The target is a beta/gamma crystallin from Burkholderiaceae: MIRRALAIIALALAQQAYAKPLAIPNDDSAADKAIAITTQYQLTHDNVECLQFDTFDKGTFYVVRVREIRPKACGGAPDVSPTLFFLKIRKSYGRTLMSADGDGSRYVLPKRVTKSD

The starting antibody Fv, numbered sequentially along each chain: VH: DVQLQESGPSLVKPSQTLSLTCSVTGDSLTYSLWSWIRKFPGNRLEYMGYVTYNGGTYYNPSLKSRISITRDTSKNQYYLDLNSVTTEDTATYYCANLNRGYWGQGTLVTVSA VL: DIVLTQSPATLSVTPGNSVSLSCRASQSIGDNLHWYQQKSHESPRLLIKFASQLASGIPSRFSGSGSGTDFTLSINSVETEDFGMYFCQQDYSNLRTFGGGTKLEIK

The predicted pose of the binder on its target:
């Protein structure tokens, strides 16, 4: 499933003129898409292994809450998992928006992050 | 379809190291928390810790001096080592990916002289 | 450690009746509470994630509610296959913790 999301991203880069995006049929696929988008746009300075991807099925789309996890290599304490942002992922196309406000009330196109969040 | 399977000895002597393997099929170890959980007699579940794809670990503080969780991404396996076991370490051991709801079948390990 | 306290320890029910199982957290954990069923000699089965989301393949007679510290698993019209142990589990902290369980048994 992660491999499918990576293949879609690679194909999109190589075939910008025409590509059919893959559907997101389940929670695992939604998490894989969220990982790919987080990595592609560098939405956080955290390594992906320092992140947890909580999936919420909302009918025609998923919401994925991206939380920090803190093993020692990822900064450690406090031993809690704060929310960094939300992604909204359409099931039919995988089109993804990112939360604009930390509470997930408003969504925008993902933008590459060039500073620490 | 993701499947997890524990393997290792069912009997370990006190003071020895308990070593278990979790084999993962149908998916890769990447981008997930790969956990060990144990269930004691009397139905108490204890979270032992996790390893990430890049080898990052988190251990239950009650076990931190005795526990090691490692992985081999080329074999799609991850491992539990628990040192200096006592009879109180007798439990059914599970490997799991809690985020995705995947559990192995569990393996009973008895610590006895 | 975040302690999860389940009650009652044992719940006896006649099939067809409805039940509710309680889980209380020692501190607020938002919606980071999950429910598992475990039958004898089986692995835990995820029923409810994030307090209220039904897991894939789980019958709609199961539902979950609550947030913060107080959580409830409800089973509408209990079936004979539902008897067994039920655990809550939190992932608000790196140290995941489990409740002590509720045994659902036939009355």
């Amino acid at each position: 499933m992660i491999r499918r999301a990576l293949a879609i991203i690679a194909l999109a880069l190589a075939q910008q003129a025409y590509a059919k995006p893959l559907a997101i049929p389940n929670d695992d696929s939604a998490a894989d898409k969220a990982i790919a988008i987080t990595t592609q746009y560098q939405l956080t300075h955290d390594n992906v292994e320092c992140l947890q991807f909580d999936t919420f099925d909302k009918g025609t789309f998923y919401v994925v809450r991206v939380r920090e996890i803190r093993p020692k290599a990822c900064g450690g304490a406090p031993d809690v998992s704060p929310t960094l942002f939300f992604l909204k992922i359409r099931k039919s196309y995988g089109r993804t928006l990112m939360s604009a406000d930390g509470d997930g009330s408003r969504y925008v196109l993902p933008k590459r992050v060039t500073k620490s969040d | 379809d993701v499947q997890l399977q524990e393997s290792g000895p069912s009997l370990v002597k006190p003071s020895q190291t308990l070593s278990l393997t979790c084999s993962v099929t149908g998916d890769s170890l990447t981008y997930s928390l790969w956990s060990w959980i144990r269930k004691f007699p009397g139905n108490r579940l204890e979270y032992m810790g996790y390893v990430t794809y890049n080898g990052g670990t988190y251990y239950n503080p009650s076990l931190k001096s005795r526990i090691s969780i490692t992985r081999d991404t080329s074999k799609n396996q991850y491992y539990l080592d628990l040192n200096s076991v006592t009879t109180e370490d007798t439990a059914t051991y599970y490997c799991a990916n809690l985020n995705r709801g995947y559990w192995g079948q569990g393996t009973l390990v008895t610590v006895s002289a | 450690d975040i302690v999860l306290t389940q009650s009652p320890a044992t719940l006896s029910v006649t099939p067809g009746n409805s039940v509710s199982l309680s889980c209380r957290a020692s501190q607020s954990i938002g919606d980071n509470l999950h429910w598992y069923q475990q039958k004898s000699h089986e692995s835990p089965r995820l029923l409810i994630k994030f307090a209220s989301q039904l897991a894939s393949g789980i019958p709609s007679r199961f539902s979950g509610s609550g947030s913060g510290t107080d959580f409830t698993l409800s089973i509408n019209s209990v079936e004979t296959e539902d008897f067994g142990m039920y655990f809550c589990q939190q992932d608000y902290s790196n140290l995941r913790t489990f409740g002590g369980g509720t045994k659902l048994e036939i009355k």

Every structure and binding outcome here is computed, not measured.

## Variant 1

VH Asn54 hydrogen-bonds to target Glu49, VL Asp31 forms a salt bridge with target Arg65, and VL Arg96 hydrogen-bonds to target Gln52. Should you expect VH N54T with VL D31A/R96K to leave binding intact, or change it?

The prediction is a change for the worse. VH Thr54 still rests against target Glu49, but all three polar links disappear, which probably explains the loss.

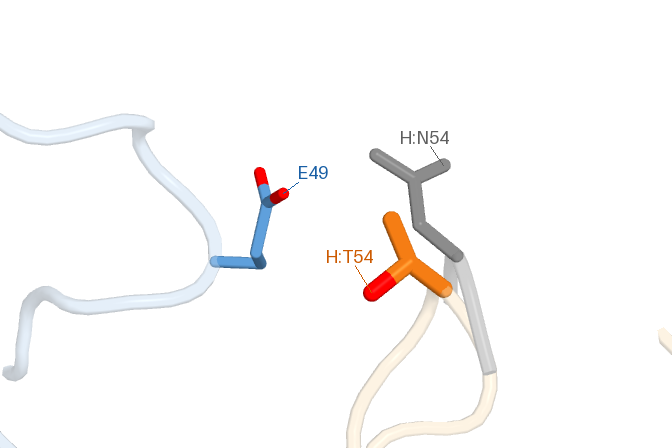
VH N54T beside target Glu49, with the old side chain gray, the new one orange and the target blue. Each close-up shows one of several predicted models, with close polar atoms joined by dashes; only those that persist from model to model count as bonds in the text.

## Variant 2

VH Asp27 has no stable contact, while VL Asp31 and Asn32 engage target Arg65. Following VH D27W with VL D31Q/N32Y, how does the binder compare with the incumbent, the best design so far?

It is predicted to bind far worse. No reliable pose emerges, so new contacts are unknown. Removing charge and adding bulk beside target Arg65 may contribute.

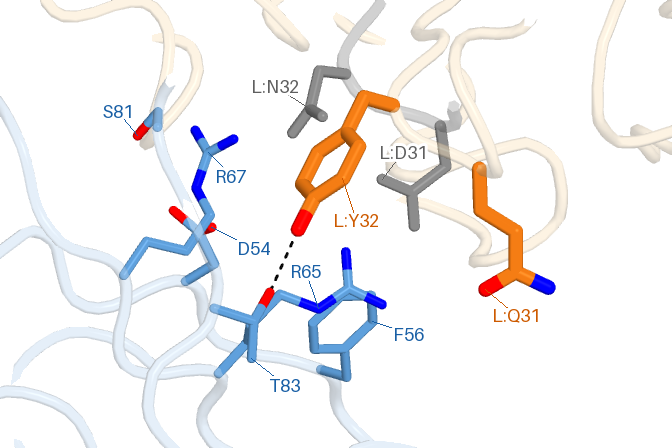
VL D31Q/N32Y near target Phe56, Arg65 and Arg67.

## Variant 3

VL Phe50 lies against target Asp54 and Phe56, and VL Asp91 bonds to target Gln52 and Arg67. Suppose VL F50S/D91L were introduced, with VH D27W at a noncontacting position. What would happen to binding?

It would probably weaken sharply, and the model cannot place the binder confidently. Leucine cannot form the salt bridge to target Arg67, one plausible cause.

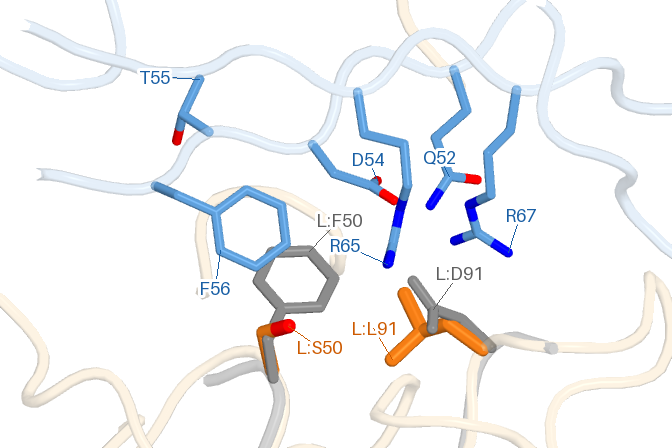
VL F50S/D91L overlaid on the incumbent's pose, near target Gln52, Phe56 and Arg67.

## Variant 4

VH Ser28 lacks a steady partner, VH Tyr50 touches target Pro71, and VL Asp31 pairs with target Arg65. Should you expect VH S28T/Y50K with VL D31Y to preserve binding, or change it?

Predicted binding becomes much worse, with no dependable pose. Lysine may be a poor substitute for an aromatic ring against proline, though its effect is not isolated.

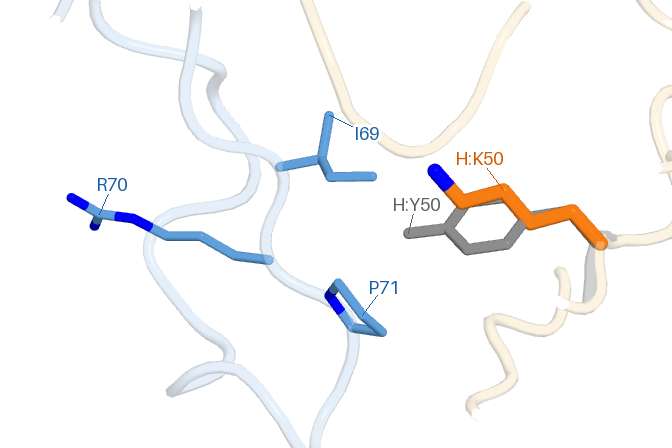
VH Y50K overlaid on the incumbent's pose, near target Ile69, Arg70 and Pro71.

## Variant 5

VH Thr52 hydrogen-bonds to target Glu49, VL Lys49 bonds to target Asp27 and Thr55, and VL Tyr92 meets target Val80 and Ser81. Following VH T52F with VL K49R/Y92P, how does binding compare?

It is computed to be far worse, and the placement is uncertain. Proline might disrupt the backbone hydrogen bond to target Ser81, or either enlarged side chain might crowd the interface.

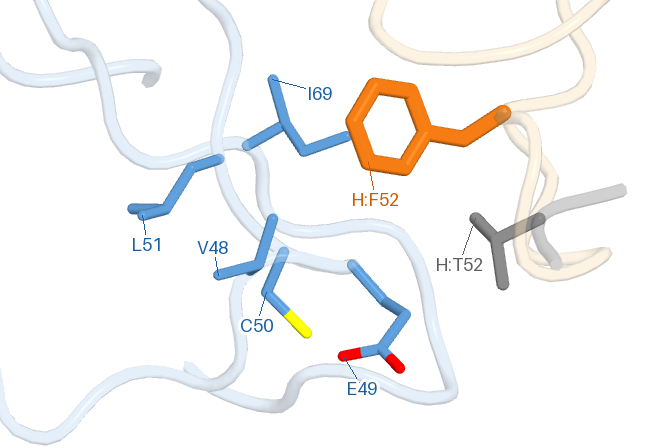
VH T52F near target Val48, Glu49 and Ile69.

## Variant 6

VH Thr57 grazes target Pro71 and Lys72, while VL Asn32 and Asp91 hold target Arg65 and Arg67, respectively. Suppose VH T57F and VL N32Y/D91W were introduced. What would happen?

Binding would likely fall steeply. There is no trustworthy pose, but large aromatics seem ill suited to replacing the small polar partners of these arginines.

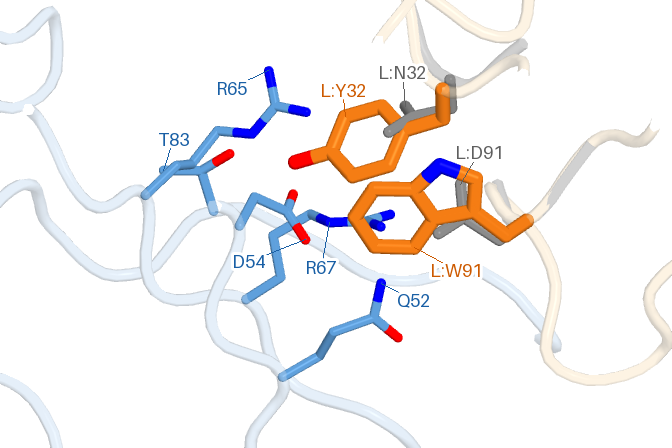
VL N32Y/D91W overlaid on the incumbent's pose, near target Gln52, Arg65 and Arg67.

## Variant 7

VH Tyr31 covers target Ile35 and Val48, VH Asn99 touches target Gln52, and VL Phe50 meets target Asp54 and Phe56. Should you expect VH Y31M/N99Y with VL F50V to change binding?

Yes, greatly for the worse in the prediction. Reshaping three packing sites may spoil the fit, but without a credible pose the cause stays unresolved.

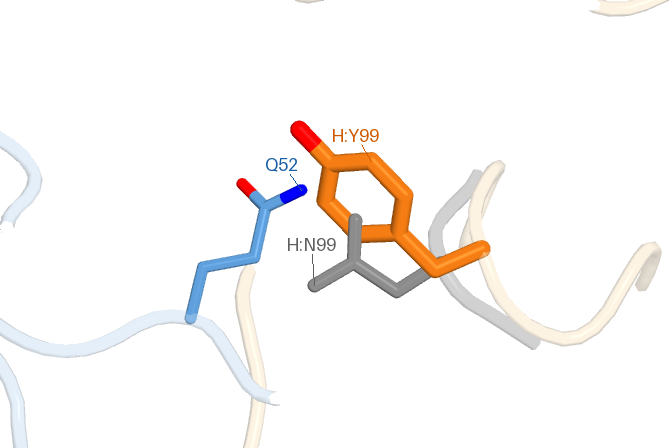
VH N99Y overlaid on the incumbent's pose, beside target Gln52.

## Variant 8

VH Tyr31 sits on target Ile35 and Val48. VL Tyr92 touches target Val80 and shares a backbone hydrogen bond with target Ser81. Following VH Y31P with VL Y92K, how does the binder compare?

It is predicted to bind better and becomes the incumbent. VH Pro31 keeps both hydrophobic contacts, VL Lys92 only brushes the target, and VH Tyr102 gains packing against target Asp28. Proline may steady its loop, though the contacts do not clearly explain the gain.

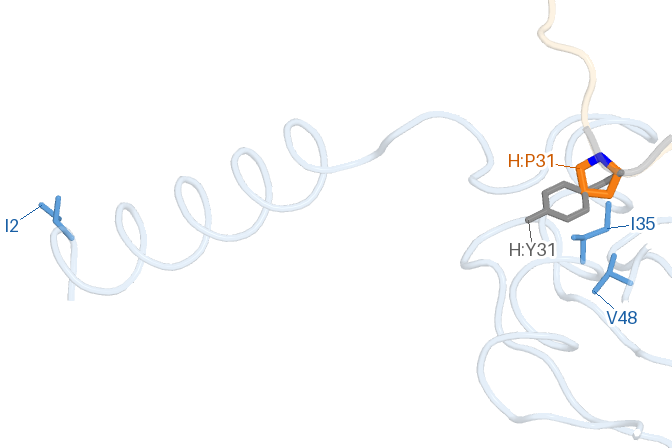
VH Y31P near target Ile35 and Val48.

## Variant 9

VH Thr52 hydrogen-bonds to target Glu49, and VH Tyr58 skims the target around Pro71. VL Asn94 touches target Ile69 and bonds to the target backbone at Arg70 and Pro78. Suppose VH T52I/Y58V and VL N94Q were introduced. What would happen?

Binding would likely improve, and all three mutations carry forward. VH Ile52 packs against target Glu49 without the hydrogen bond, and VH Val58 settles on target Pro71. VL Gln94 hydrogen-bonds to target Ser81 and the target backbone at Arg70, Asp79 and Val80. Its longer reach and the nonpolar packing may outweigh contacts lost elsewhere.

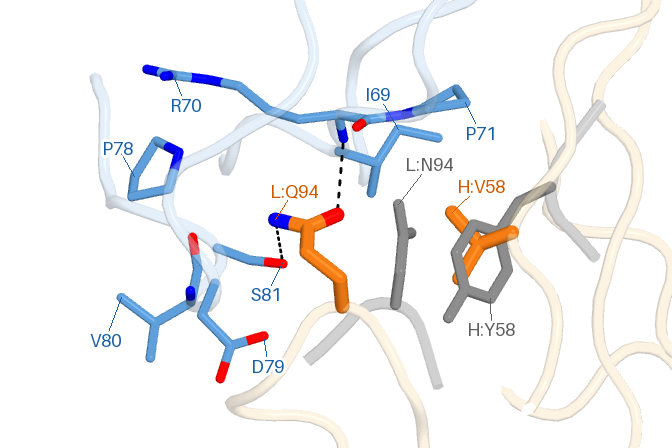
VL N94Q and VH Y58V near target Arg70, Pro71, Asp79 and Ser81.

## Variant 10

VH Arg100 forms salt bridges with target Asp28 and Asp32, while VL Asp31 and Asn32 engage target Arg65. Should you expect VH R100L with VL D31K/N32R to leave binding intact?

No, modelled binding is far worse, with no reliable placement. Leucine cannot pair with the aspartates, and the new positive charges probably repel target Arg65.

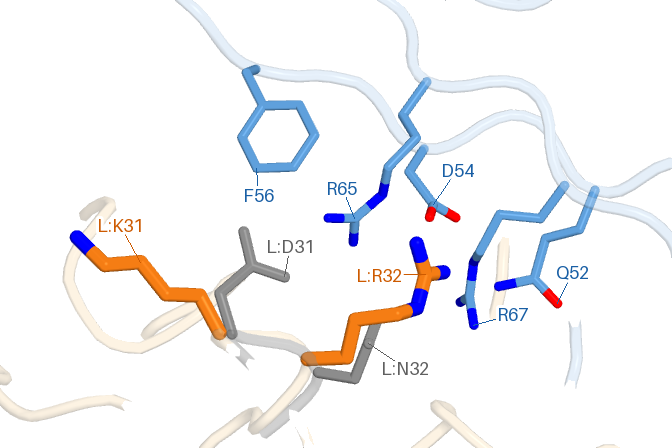
VL D31K/N32R overlaid on the incumbent's pose, near target Phe56, Arg65 and Arg67.

## Variant 11

VH Val58 touches target Pro71, and VL Arg96 hydrogen-bonds to target Gln52 near the like-charged target Arg67. Following VH V58L with VL R96Y, how does binding compare?

It is predicted to be comparable, so the incumbent stays. VH Leu58 shifts to target Pro78. VL Tyr96 keeps the hydrogen bond, suggesting that this position needs no positive charge.

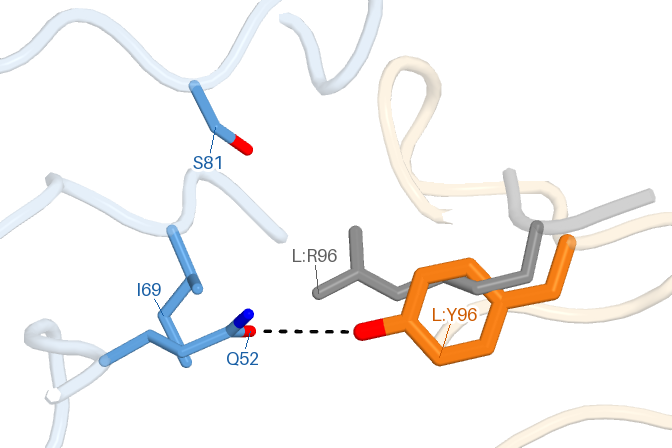
VL R96Y near target Gln52, Ile69 and Ser81.

## Variant 12

VH Tyr53 packs against and backbone-bonds to target Glu49, which VH Asn54 now only grazes. VL Phe50 meets target Asp54 and Phe56. Suppose VH Y53G/N54R and VL F50A were introduced. What would happen?

Probably little would change, and the incumbent remains. VH Gly53 nearly loses target Glu49, but VH Arg54 takes over both interactions, perhaps compensating. VL Ala50 still reaches target Phe56.

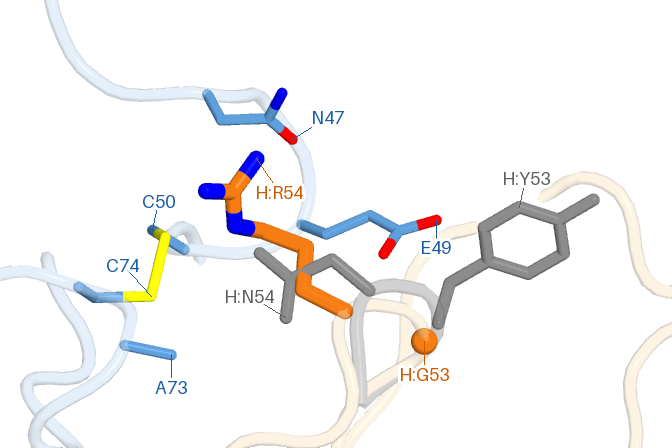
VH Y53G/N54R near target Asn47 and Glu49.

## Variant 13

VH Asn54 lightly touches target Glu49, and VL Asp31 contacts target Phe56 and Arg65. VL Lys92 now meets target Val80 and backbone-bonds to target Ser81. Should you expect VH N54S with VL D31I/K92Q to change binding?

Yes, predicted binding improves, making this the incumbent. VH Ser54 hydrogen-bonds to target Glu49 through both side chain and backbone. VL Ile31 gives up the salt bridge but stays against target Phe56, and VL Gln92 makes only glancing contact. The serine bonds and a hydrophobic neighbor for the ring may outweigh the losses.

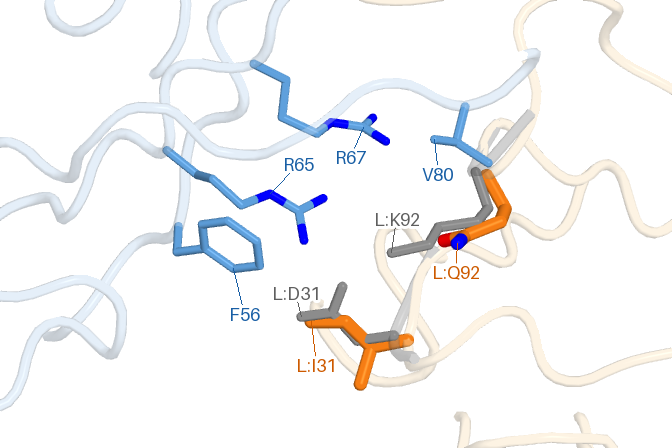
VL D31I/K92Q near target Phe56, Arg65 and Val80.

## Variant 14

VH Pro31 rests on target Ile35 and Val48, VH Leu33 on target Ile69, and VH Ile52 on target Glu49 and Pro71. Following VH P31F/L33I/I52T, how does the binder compare?

It is expected to bind worse and is set aside. VH Ile33 keeps its contact, but VH Phe31 leaves target Ile35, VH Thr52 scarcely reaches the target, and VH Ser54 loses its backbone bond to target Glu49. A looser fit is the likely reason.

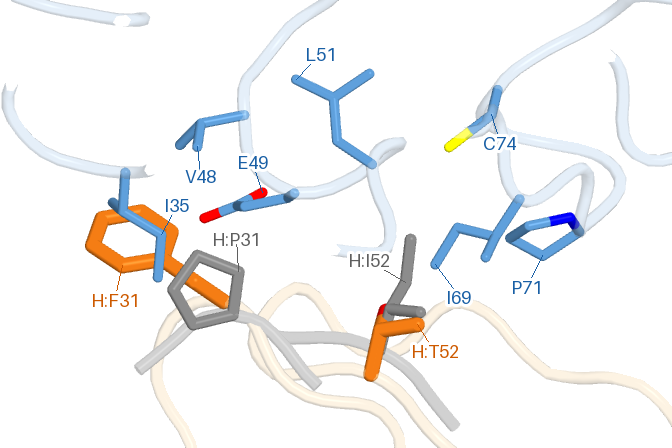
VH P31F/I52T near target Ile35, Val48, Glu49 and Pro71.

## Variant 15

VL Asn32 hydrogen-bonds to target Arg65, and VL Ser93 brushes target Asp79 and Val80. Suppose VL N32D/S93K were introduced. What would happen?

Binding would probably stay about the same, so neither mutation is kept. VL Asp32 forms salt bridges with target Arg65 and Arg67, and VL Lys93 lies against target Asp79. VH Ile52 loses target Pro71, which may offset these gains.

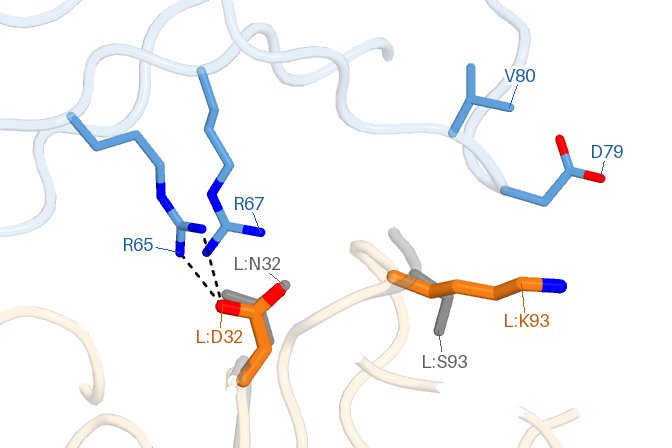
VL N32D/S93K near target Arg65, Arg67 and Asp79.

## Variant 16

VH Thr30 skims target Asp32 and Ile35, and VH Leu33 touches target Ile69. Should you expect VH T30V/L33K to leave binding intact?

Yes, computed binding is similar, and the incumbent stands. VH Val30 remains peripheral, while VH Lys33 keeps target Ile69 and bonds to the target backbone at Glu49 and Leu51. Losses elsewhere, including the salt bridge from VH Arg100 to target Asp28, may cancel the benefit.

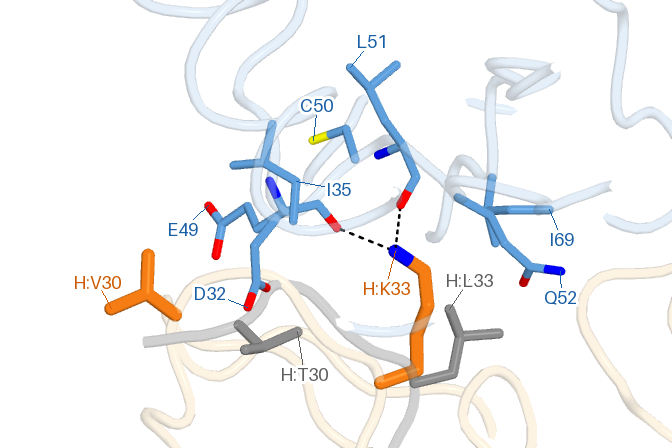
VH T30V/L33K near target Glu49, Leu51 and Ile69.

## Variant 17

VH Asn99 touches target Gln52 and hydrogen-bonds to target Asp54. VL Asn32 bonds to target Arg65, and VL Ala51 has no steady partner. Following VH N99M with VL N32D/A51T, how does binding compare?

It is predicted to be comparable, and the incumbent is retained. VH Met99 keeps only the packing, VL Asp32 forms a salt bridge with target Arg65, and VL Thr51 stays unengaged. Lost hydrogen bonds to target Asp54 and Ser81 may balance the new charge pair.

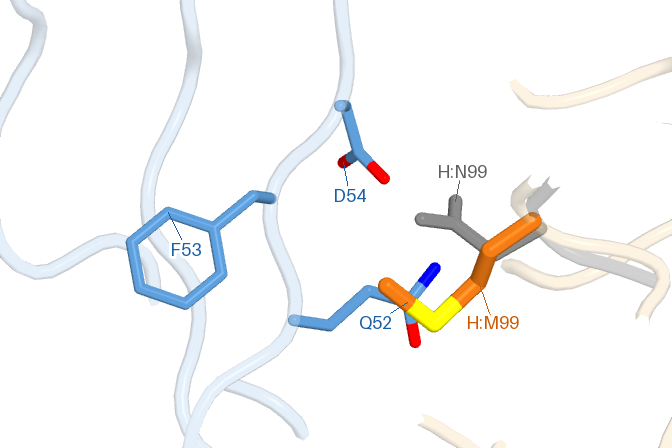
VH N99M near target Gln52, Phe53 and Asp54.

## What the target wants

The best design is variant 13, predicted to bind far better than the start, with a confidently modelled interface. It carries VH Y31P/T52I/N54S/Y58V and VL D31I/Y92Q/N94Q: VH: DVQLQESGPSLVKPSQTLSLTCSVTGDSLTPSLWSWIRKFPGNRLEYMGYVIYSGGTVYNPSLKSRISITRDTSKNQYYLDLNSVTTEDTATYYCANLNRGYWGQGTLVTVSA VL: DIVLTQSPATLSVTPGNSVSLSCRASQSIGINLHWYQQKSHESPRLLIKFASQLASGIPSRFSGSGSGTDFTLSINSVETEDFGMYFCQQDQSQLRTFGGGTKLEIK

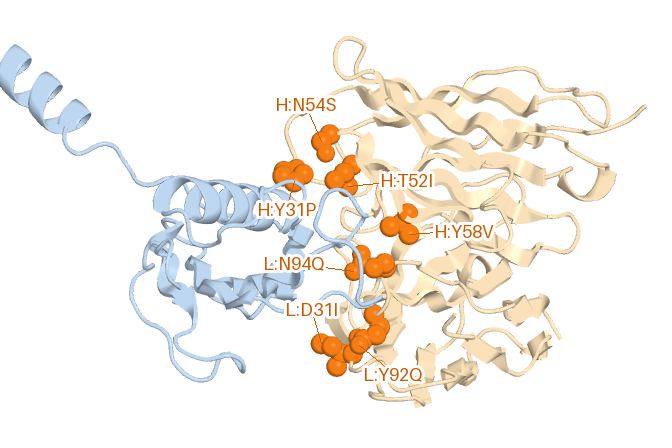
The final complex, with the target pale blue, the binder pale orange and mutated side chains as orange spheres.

The predictions favor keeping complementary charges: VH Arg100 at target Asp28 and Asp32, VL Lys49 at target Asp27, and VL Asp91 at target Arg67. They also favor asparagine or aspartate at VL 32 for target Arg65, and a hydrogen-bonding arginine or tyrosine at VL 96 for target Gln52.

Around these anchors, the models prefer compact nonpolar residues: VH Pro31 on target Ile35 and Val48, VH Ile52 and Val58 joining VH Tyr50 on target Pro71, and VL Ile31 on target Phe56. VH Ser54 offers a small donor to target Glu49, while VL Gln94 reaches the target loop from Asp79 to Ser81.

The predictions argue against aromatics at VL 32, hydrophobic replacements for VL Asp91, and positive charge facing target Arg65. Extra salt bridges do not guarantee a predicted gain. Because mutations always come in groups here, each single-position preference remains an inference.